# Fitting a helical minibinder to a MucR family regulator

A lone histidine stands at the edge of a largely hydrophobic, helical surface near the N-terminus of the target, a bacterial MucR family transcriptional regulator. An 89-residue minibinder is modelled against this surface.

Target sequence: MTEETDFVLLAADVVSAYVSNNSVAAADLPALIKSVHAALGTAASGKVEAPVVELTPAVSVKKSVTPDFIICLEDGKRFKSLKRHLKTAYDMTPNDYRAKWGLPSDYPMVAPNYAAARSELARKSGLGQSRAKAAPKAAAPTPAKRGRKAAT

Starting binder sequence: SRHRERRKRRAGRRDLRRLERSARVIIEYAARAGASARPVIREFLRLAEILLLALAREHGVTDPRLVERIVRRFLREFRRRLERIARAQ

Computed backbone of the complex, before any changes:
Amino acid sequence: MTEETDFVLLAADVVSAYVSNNSVAAADLPALIKSVHAALGTAASGKVEAPVVELTPAVSVKKSVTPDFIICLEDGKRFKSLKRHLKTAYDMTPNDYRAKWGLPSDYPMVAPNYAAARSELARKSGLGQSRAKAAPKAAAPTPAKRGRKAAT
Amino acid sequence: SRHRERRKRRAGRRDLRRLERSARVIIEYAARAGASARPVIREFLRLAEILLLALAREHGVTDPRLVERIVRRFLREFRRRLERIARAQ
């Protein structure tokens, strides 16, 4: 039995015992498995430093959201929508991603300007509020029951 | 010797069953929490690959194409077992 096989089995046993006796967010399980396995290998190699497997975002969380794109904290790549990227590259849901990085539940998965553009397009094409496009806009009449804004 | 090789094969199967038992615990935990087991299964496939490659080296299997075929076949079967565990939840 090699040290590699021992570390694999020990890491699995440690995490299995830990979740049997402790509360762990399910989104943290893959990272926990990876970290315990890496830490066992580091200890055996005589390194005193932990591996650099801590959750370090590729950019700061504050800078990750821009009006036109969101920067993925996993890899630093820019997207107008993160959901598909997280699923295809990392097999994560948006909630898994938010939990992993400690993000608020309202952290966007779609860049603000992109979301606004999509909402406006959906309103015009899918909601039936306005189907006109092309017609020149007449000036809106002023709402003018004017006498006095009397009031109060 | 033949005895040594039979002991190594039995030890290898024991190691893989042990890995699967630990995976079951963690997959069941994720399912009880209402979470997808797919990220956990992916990590256990990575661990199983490491274990299988180490076992191949211990048995003196050095042909990289043969090793790749054996490992790939085993990982497909291991994935199916873990996915059945997840579905049973």
């Amino acid at each position: 039995m090699t040290e590699e096989t021992d570390f694999v089995l020990l890491a699995a046993d440690v995490v299995s015992a830990y979740v049997s006796n402790n509360s762990v967010a399910a989104a943290d399980l893959p990272a926990l498995i990876k970290s315990v396995h890496a830490a066992l290998g580091t200890a055996a190699s005589g390194k005193v430093e932990a591996p650099v497997v801590e959750l370090t975002p590729a950019v700061s969380v504050k800078k990750s959201v821009t009006p036109d794109f969101i920067i993925c904290l996993e890899d630093g790549k820019r997207f107008k929508s993160l959901k598909r990227h997280l699923k295809t590259a990392y097999d994560m849901t948006p909630n898994d991603y938010r939990a992993k990085w400690g993000l608020p539940s309202d952290y966007p998965m779609v860049a603000p300007n992109y979301a606004a553009a999509r909402s406006e397009l959906a309103r015009k094409s899918g909601l039936g509020q306005s189907r006109a496009k092309a017609a020149p806009k007449a000036a809106a009449p002023t709402p003018a029951k004017r006498g006095r804004k009397a009031a109060t | 010797s033949r005895h040594r090789e039979r002991r190594k094969r039995r030890a290898g199967r024991r190691d893989l069953r042990r890995l699967e038992r630990s995976a079951r615990v963690i997959i069941e935990y994720a399912a009880r929490a209402g979470a997808s087991a797919r990220p956990v299964i992916r990590e256990f496939l990575r661990l199983a690959e490491i274990l299988l490659l180490a076992l191949a080296r211990e048995h003196g299997v050095t042909d990289p194409r043969l090793v790749e075929r054996i490992v790939r076949r085993f990982l497909r079967e291991f994935r199916r077992r873990l996915e059945r565990i997840a579905r049973a939840q």

All structures and outcomes here come from computation, and none from an assay. Each variant makes one replacement in the parent, the best design up to that point.

In the starting model, binder helix 1 lays L19, S22, V25 and I26 along the target from V8 to S16. Binder R18 forms a salt bridge with target D13, and binder Y29 reaches the loop at target V24. Helix 2 runs from target P30, past the histidine, H37, to the target's N-terminus.

## The central patch and helix 3

The first variant, F44L in helix 2, is favored by the calculation. The phenylalanine touches target A12 and I33, whereas the leucine keeps only I33, and binder L51 gains a contact with target V8. A smaller aliphatic side chain may let the helix settle more comfortably along its length. L44 is carried forward.

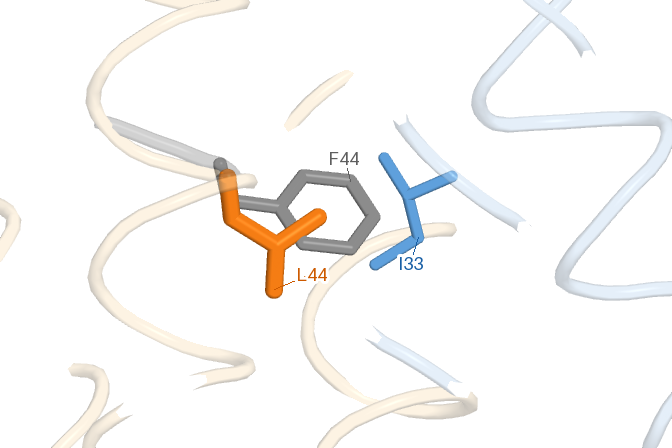
F44L beside target I33, with the old binder laid onto the new pose, the old side chain in gray, the new one in orange and the target residue in blue. In every panel, a dashed line is a polar contact in that particular model; some don't hold up in repeat predictions, and the text doesn't count them.

The replacement I26M, in helix 1, leaves predicted affinity about the same. Isoleucine rests against target V15, S16 and L29, while methionine meets A12, V15 and I33. Binder L44 loses target I33, and binder R46 comes near the similarly charged target K34. The flexible methionine seems to trade one arrangement for another of equal value, and the parent keeps I26.

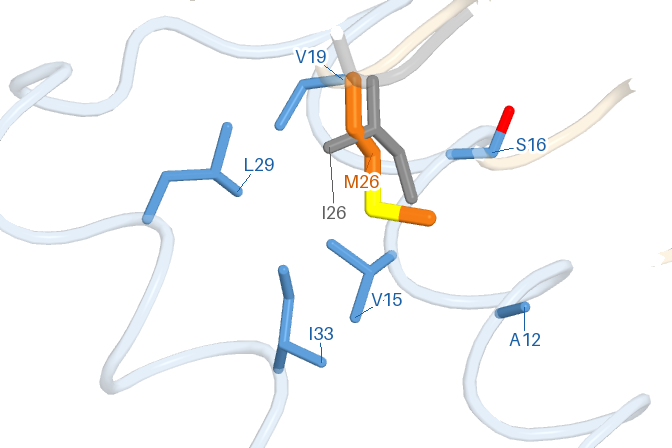
I26M among target A12, V15, S16, V19, L29 and I33.

In helix 3, R72N is neither favored nor disfavored. Neither side chain makes a lasting contact with the target, which probably explains why removing the charge matters so little. The parent is unchanged.

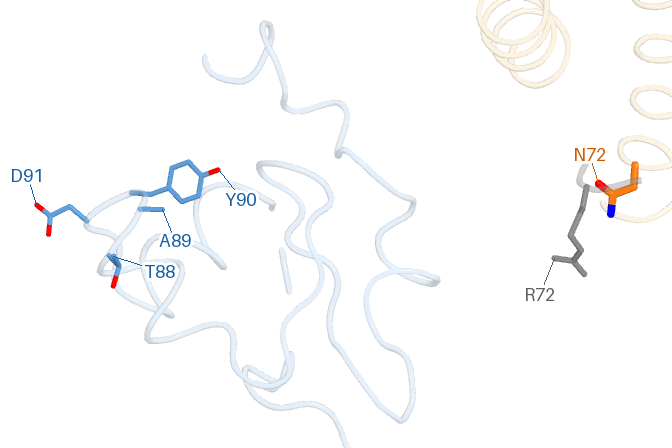
R72N with target T88, A89, Y90 and D91.

## Around target S16, L29 and P30

V25Q, in helix 1, is expected to reduce affinity sharply. Valine lies against target S16; glutamine hydrogen-bonds to it instead, and binder E58 gains a hydrogen bond to the backbone of target T2. New hydrogen bonds need not be a net gain, because polar groups must give up water to form them. That cost, along with the loss of compact packing, may explain the result. V25 stays.

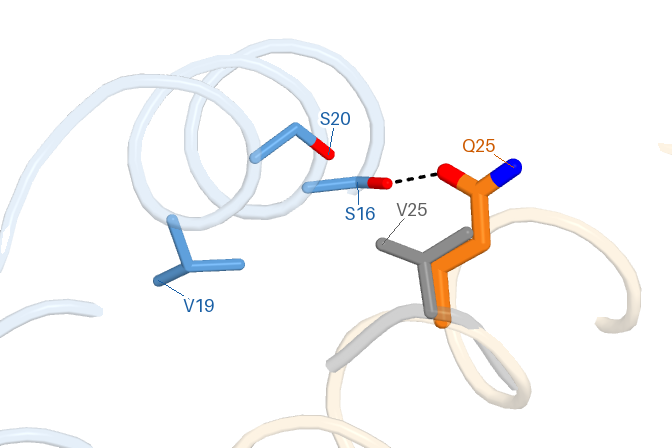
V25Q near target S16, V19 and S20.

The calculation is indifferent to P39R, near the start of helix 2. Arginine sits against target P30 as proline does, perhaps using the nonpolar part of its side chain. The replacement is not adopted.

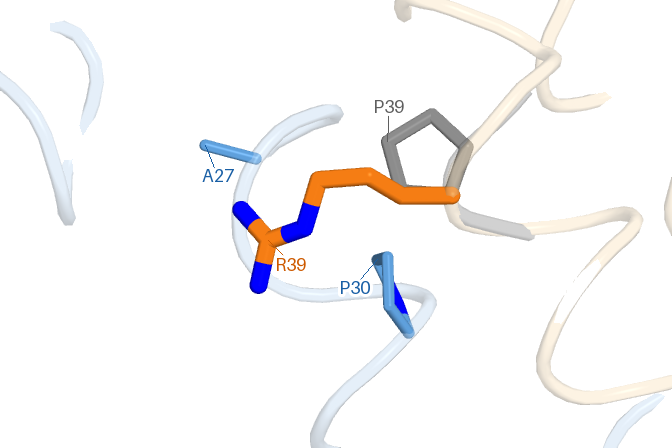
P39R with target A27 and P30, the old binder superimposed on the new pose.

A30V, in helix 1, is expected to enhance affinity. Both alanine and valine only graze target A26 and L29, so the contacts offer no clear explanation. The larger side chain may fill a little spare room at the rim. This variant, carrying V30 and L44, becomes the parent.

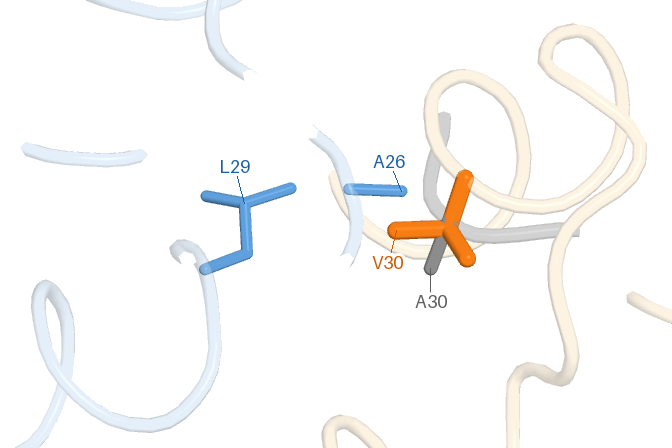
A30V beside target A26 and L29.

Made in this new parent, I26M again has little effect on predicted affinity. Methionine keeps the isoleucine's contacts with target V15 and S16 and adds A12 and I33. Meanwhile, target L29 gains binder V30 as a partner but loses binder Y29. As before, the wider reach appears to be offset by rearrangement nearby, and I26 remains.

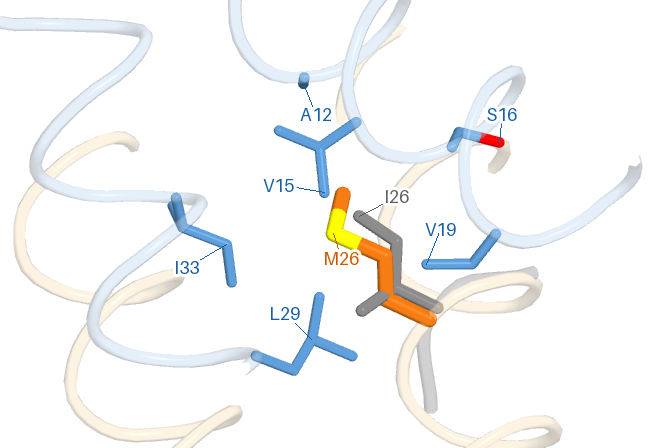
I26M in the V30 parent, with target A12, V15, S16, V19, L29 and I33.

## Helix 2 from target P30 to H37

The P39A variant comes out level with the parent and is set aside. Even alanine maintains the contact with target P30, suggesting that it requires neither the proline ring nor a long side chain.

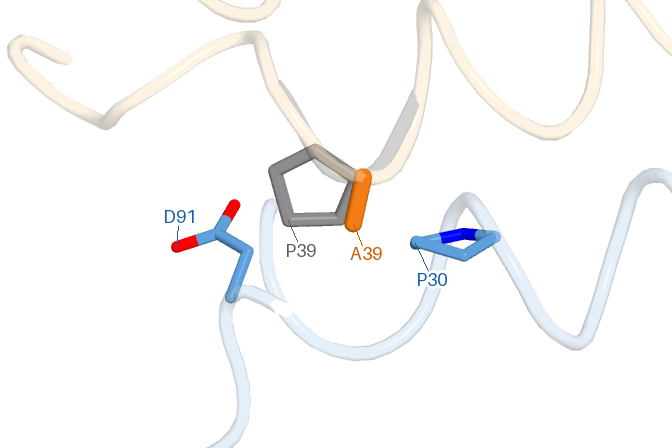
P39A with target P30 and D91, the old binder laid onto the new pose.

E43P is strongly disfavored by the calculation. The parent's glutamate lies across target P30 and I33, but the variant cannot be placed reliably on the target. Proline lacks the amide hydrogen needed for helical hydrogen bonding. Although acceptable near the start of a helix, as at binder position 39, it probably distorts this one a turn further in. E43 is retained.

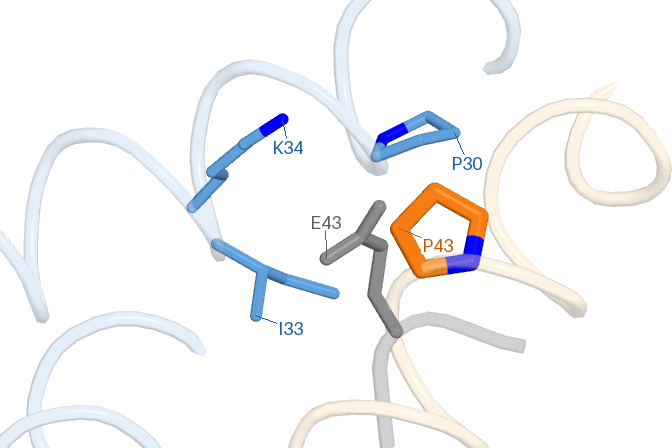
E43P laid onto the parent's pose, with target P30, I33 and K34.

A large loss of affinity is predicted for L47V. In the parent, leucine spans target I33 and H37; with valine, no dependable complex emerges. Valine is shorter, and its branching next to the backbone suits helices less well, so either lost reach or a less stable helix could be responsible. The parent keeps L47.

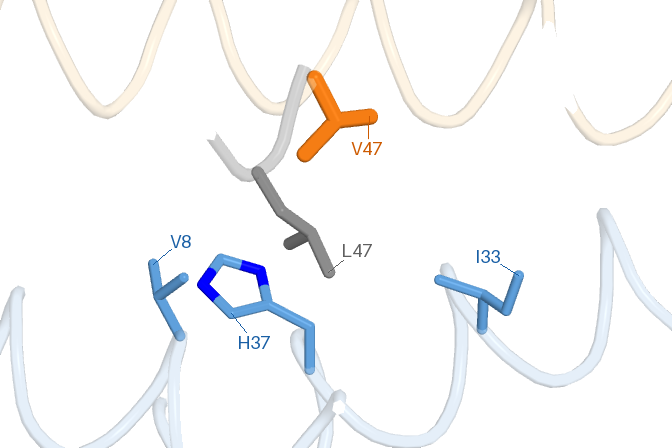
L47V superimposed on the parent's pose, with target V8, I33 and H37.

The calculation heavily disfavors E43M. Glutamate's contacts with target P30 and I33 might seem to invite a hydrophobic residue, yet the methionine variant has no well-defined binding mode. Methionine is comfortable in helices, so backbone distortion is unlikely to explain both replacements here. Both remove the carboxylate, which may help balance this arginine-rich binder, although the contacts do not establish that. E43 stays.

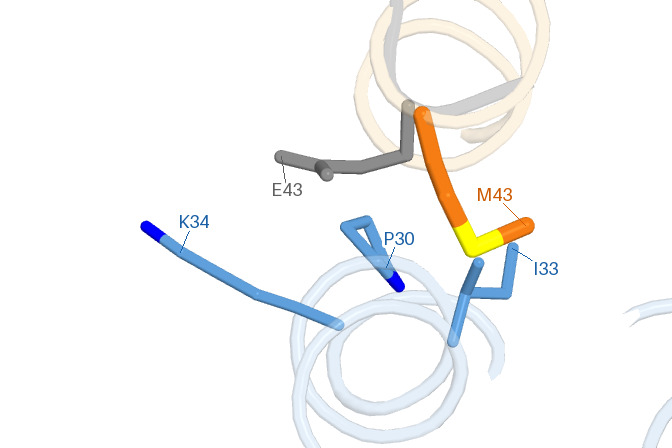
E43M laid onto the parent's pose, with target P30, I33 and K34.

## The loop around target V24

Y29F, in helix 1, is expected to reduce affinity greatly. Tyrosine nestles among target V19, V24 and L29 and hydrogen-bonds to the V24 backbone. Phenylalanine lacks only the hydroxyl, yet the binder's placement becomes uncertain. Loops often leave backbone groups free to pair with a partner, and this bond plausibly fixes the binder's register. The replacement is discarded.

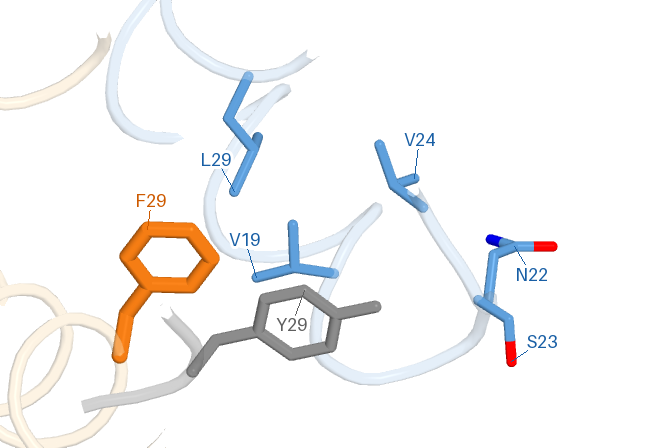
Y29F laid onto the parent's pose, with target V19, N22, S23, V24 and L29.

Y29N is disfavored by a wide margin. Asparagine still touches target V19 but loses V24, L29 and the backbone hydrogen bond. Binder V30 picks up target L29, while binder L51 parts from target V8. Together, the two variants suggest that the site needs both an aromatic ring and a polar group at its tip. Y29 is kept.

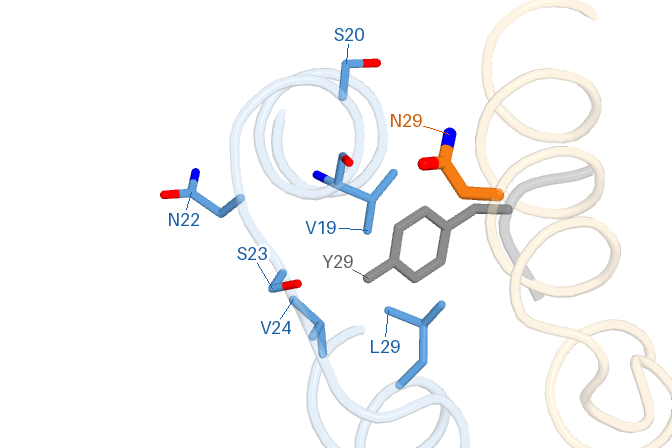
Y29N among target V19, S20, N22, S23, V24 and L29.

## The periphery of the interface

The calculation favors K8M, early in helix 1. Neither lysine nor methionine steadily engages the target, but in helix 2, L51 gains a contact with target L9 and A54 with target E4. The effect seems indirect, perhaps a small shift in how the binder's helices sit, and its cause is not evident. M8 joins V30 and L44 in the parent.

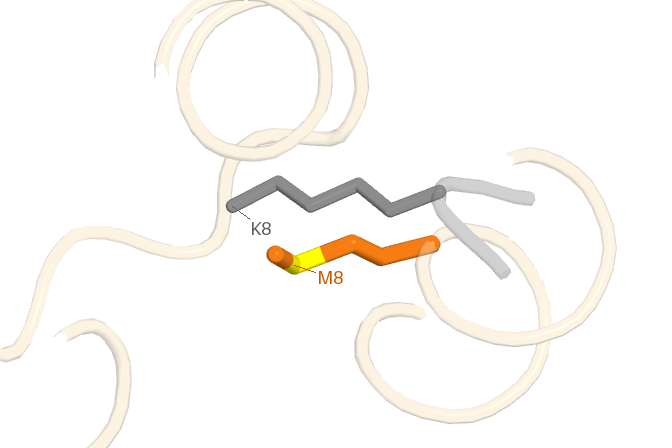
K8M, with no target residue near enough to be drawn.

With R46L, in helix 2, predicted affinity is essentially unchanged. Arginine lies near the positive charge of target K34; leucine removes that pairing but finds no stable contact of its own. Any repulsion between these flexible side chains is probably mild, and R46 remains.

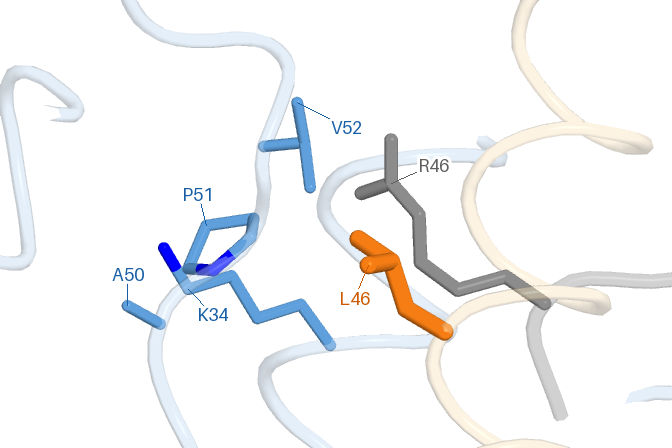
R46L with target K34, A50, P51 and V52.

P39R, now made in the M8 parent, is once more neutral in the calculation. Arginine takes over the proline's contact with target P30 without apparent benefit, so the parent stands.

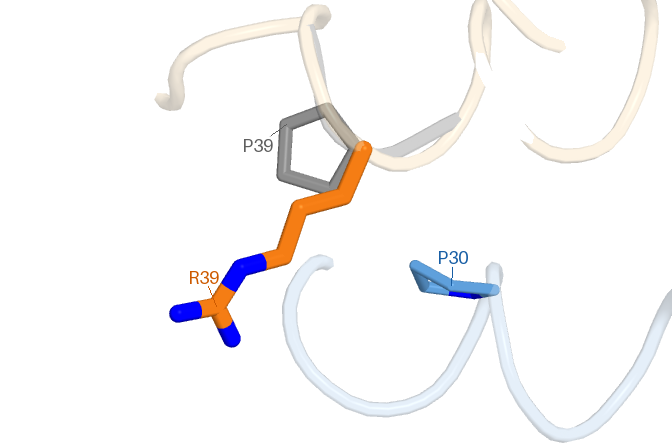
P39R beside target P30.

## The interface as a whole

The best design overall combines K8M, A30V and F44L. It is strongly favored over the starting binder, and its interface is predicted with confidence.

Final binder sequence: SRHRERRMRRAGRRDLRRLERSARVIIEYVARAGASARPVIRELLRLAEILLLALAREHGVTDPRLVERIVRRFLREFRRRLERIARAQ

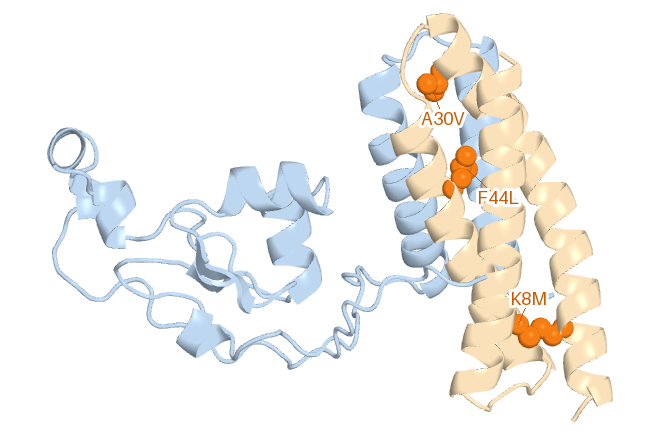
The whole final complex, with the target in pale blue, the binder in pale orange and the side chains that differ from the start as orange spheres.

The predictions favor two helices that cover the target's hydrophobic surface, with polar contacts at specific points. On helix 1, they call for tyrosine at position 29, bonded to the backbone of target V24, and compact, nonpolar valine at 25 against target S16. Valine is preferred to alanine at 30, where it meets target A26 in the final model, and either isoleucine or methionine serves at 26. On helix 2, they favor glutamate at 43 across target P30 and I33, leucine over phenylalanine at 44, and leucine at 47 reaching target I33 and H37. Outside the contact surface, methionine is preferred to lysine at binder position 8.

Other modelled contacts go untested, including the hydrogen bond from binder S22 to target D13, the packing of binder L51 against target T5, V8 and L9, and the salt bridge from binder R57 to target E4. Binder positions 39, 46 and 72 tolerate the replacements tried but gain nothing from them. The changes to avoid, by these predictions, are glutamine at 25, proline or methionine at 43, shortening L47 to valine, and removing the hydroxyl or ring of Y29.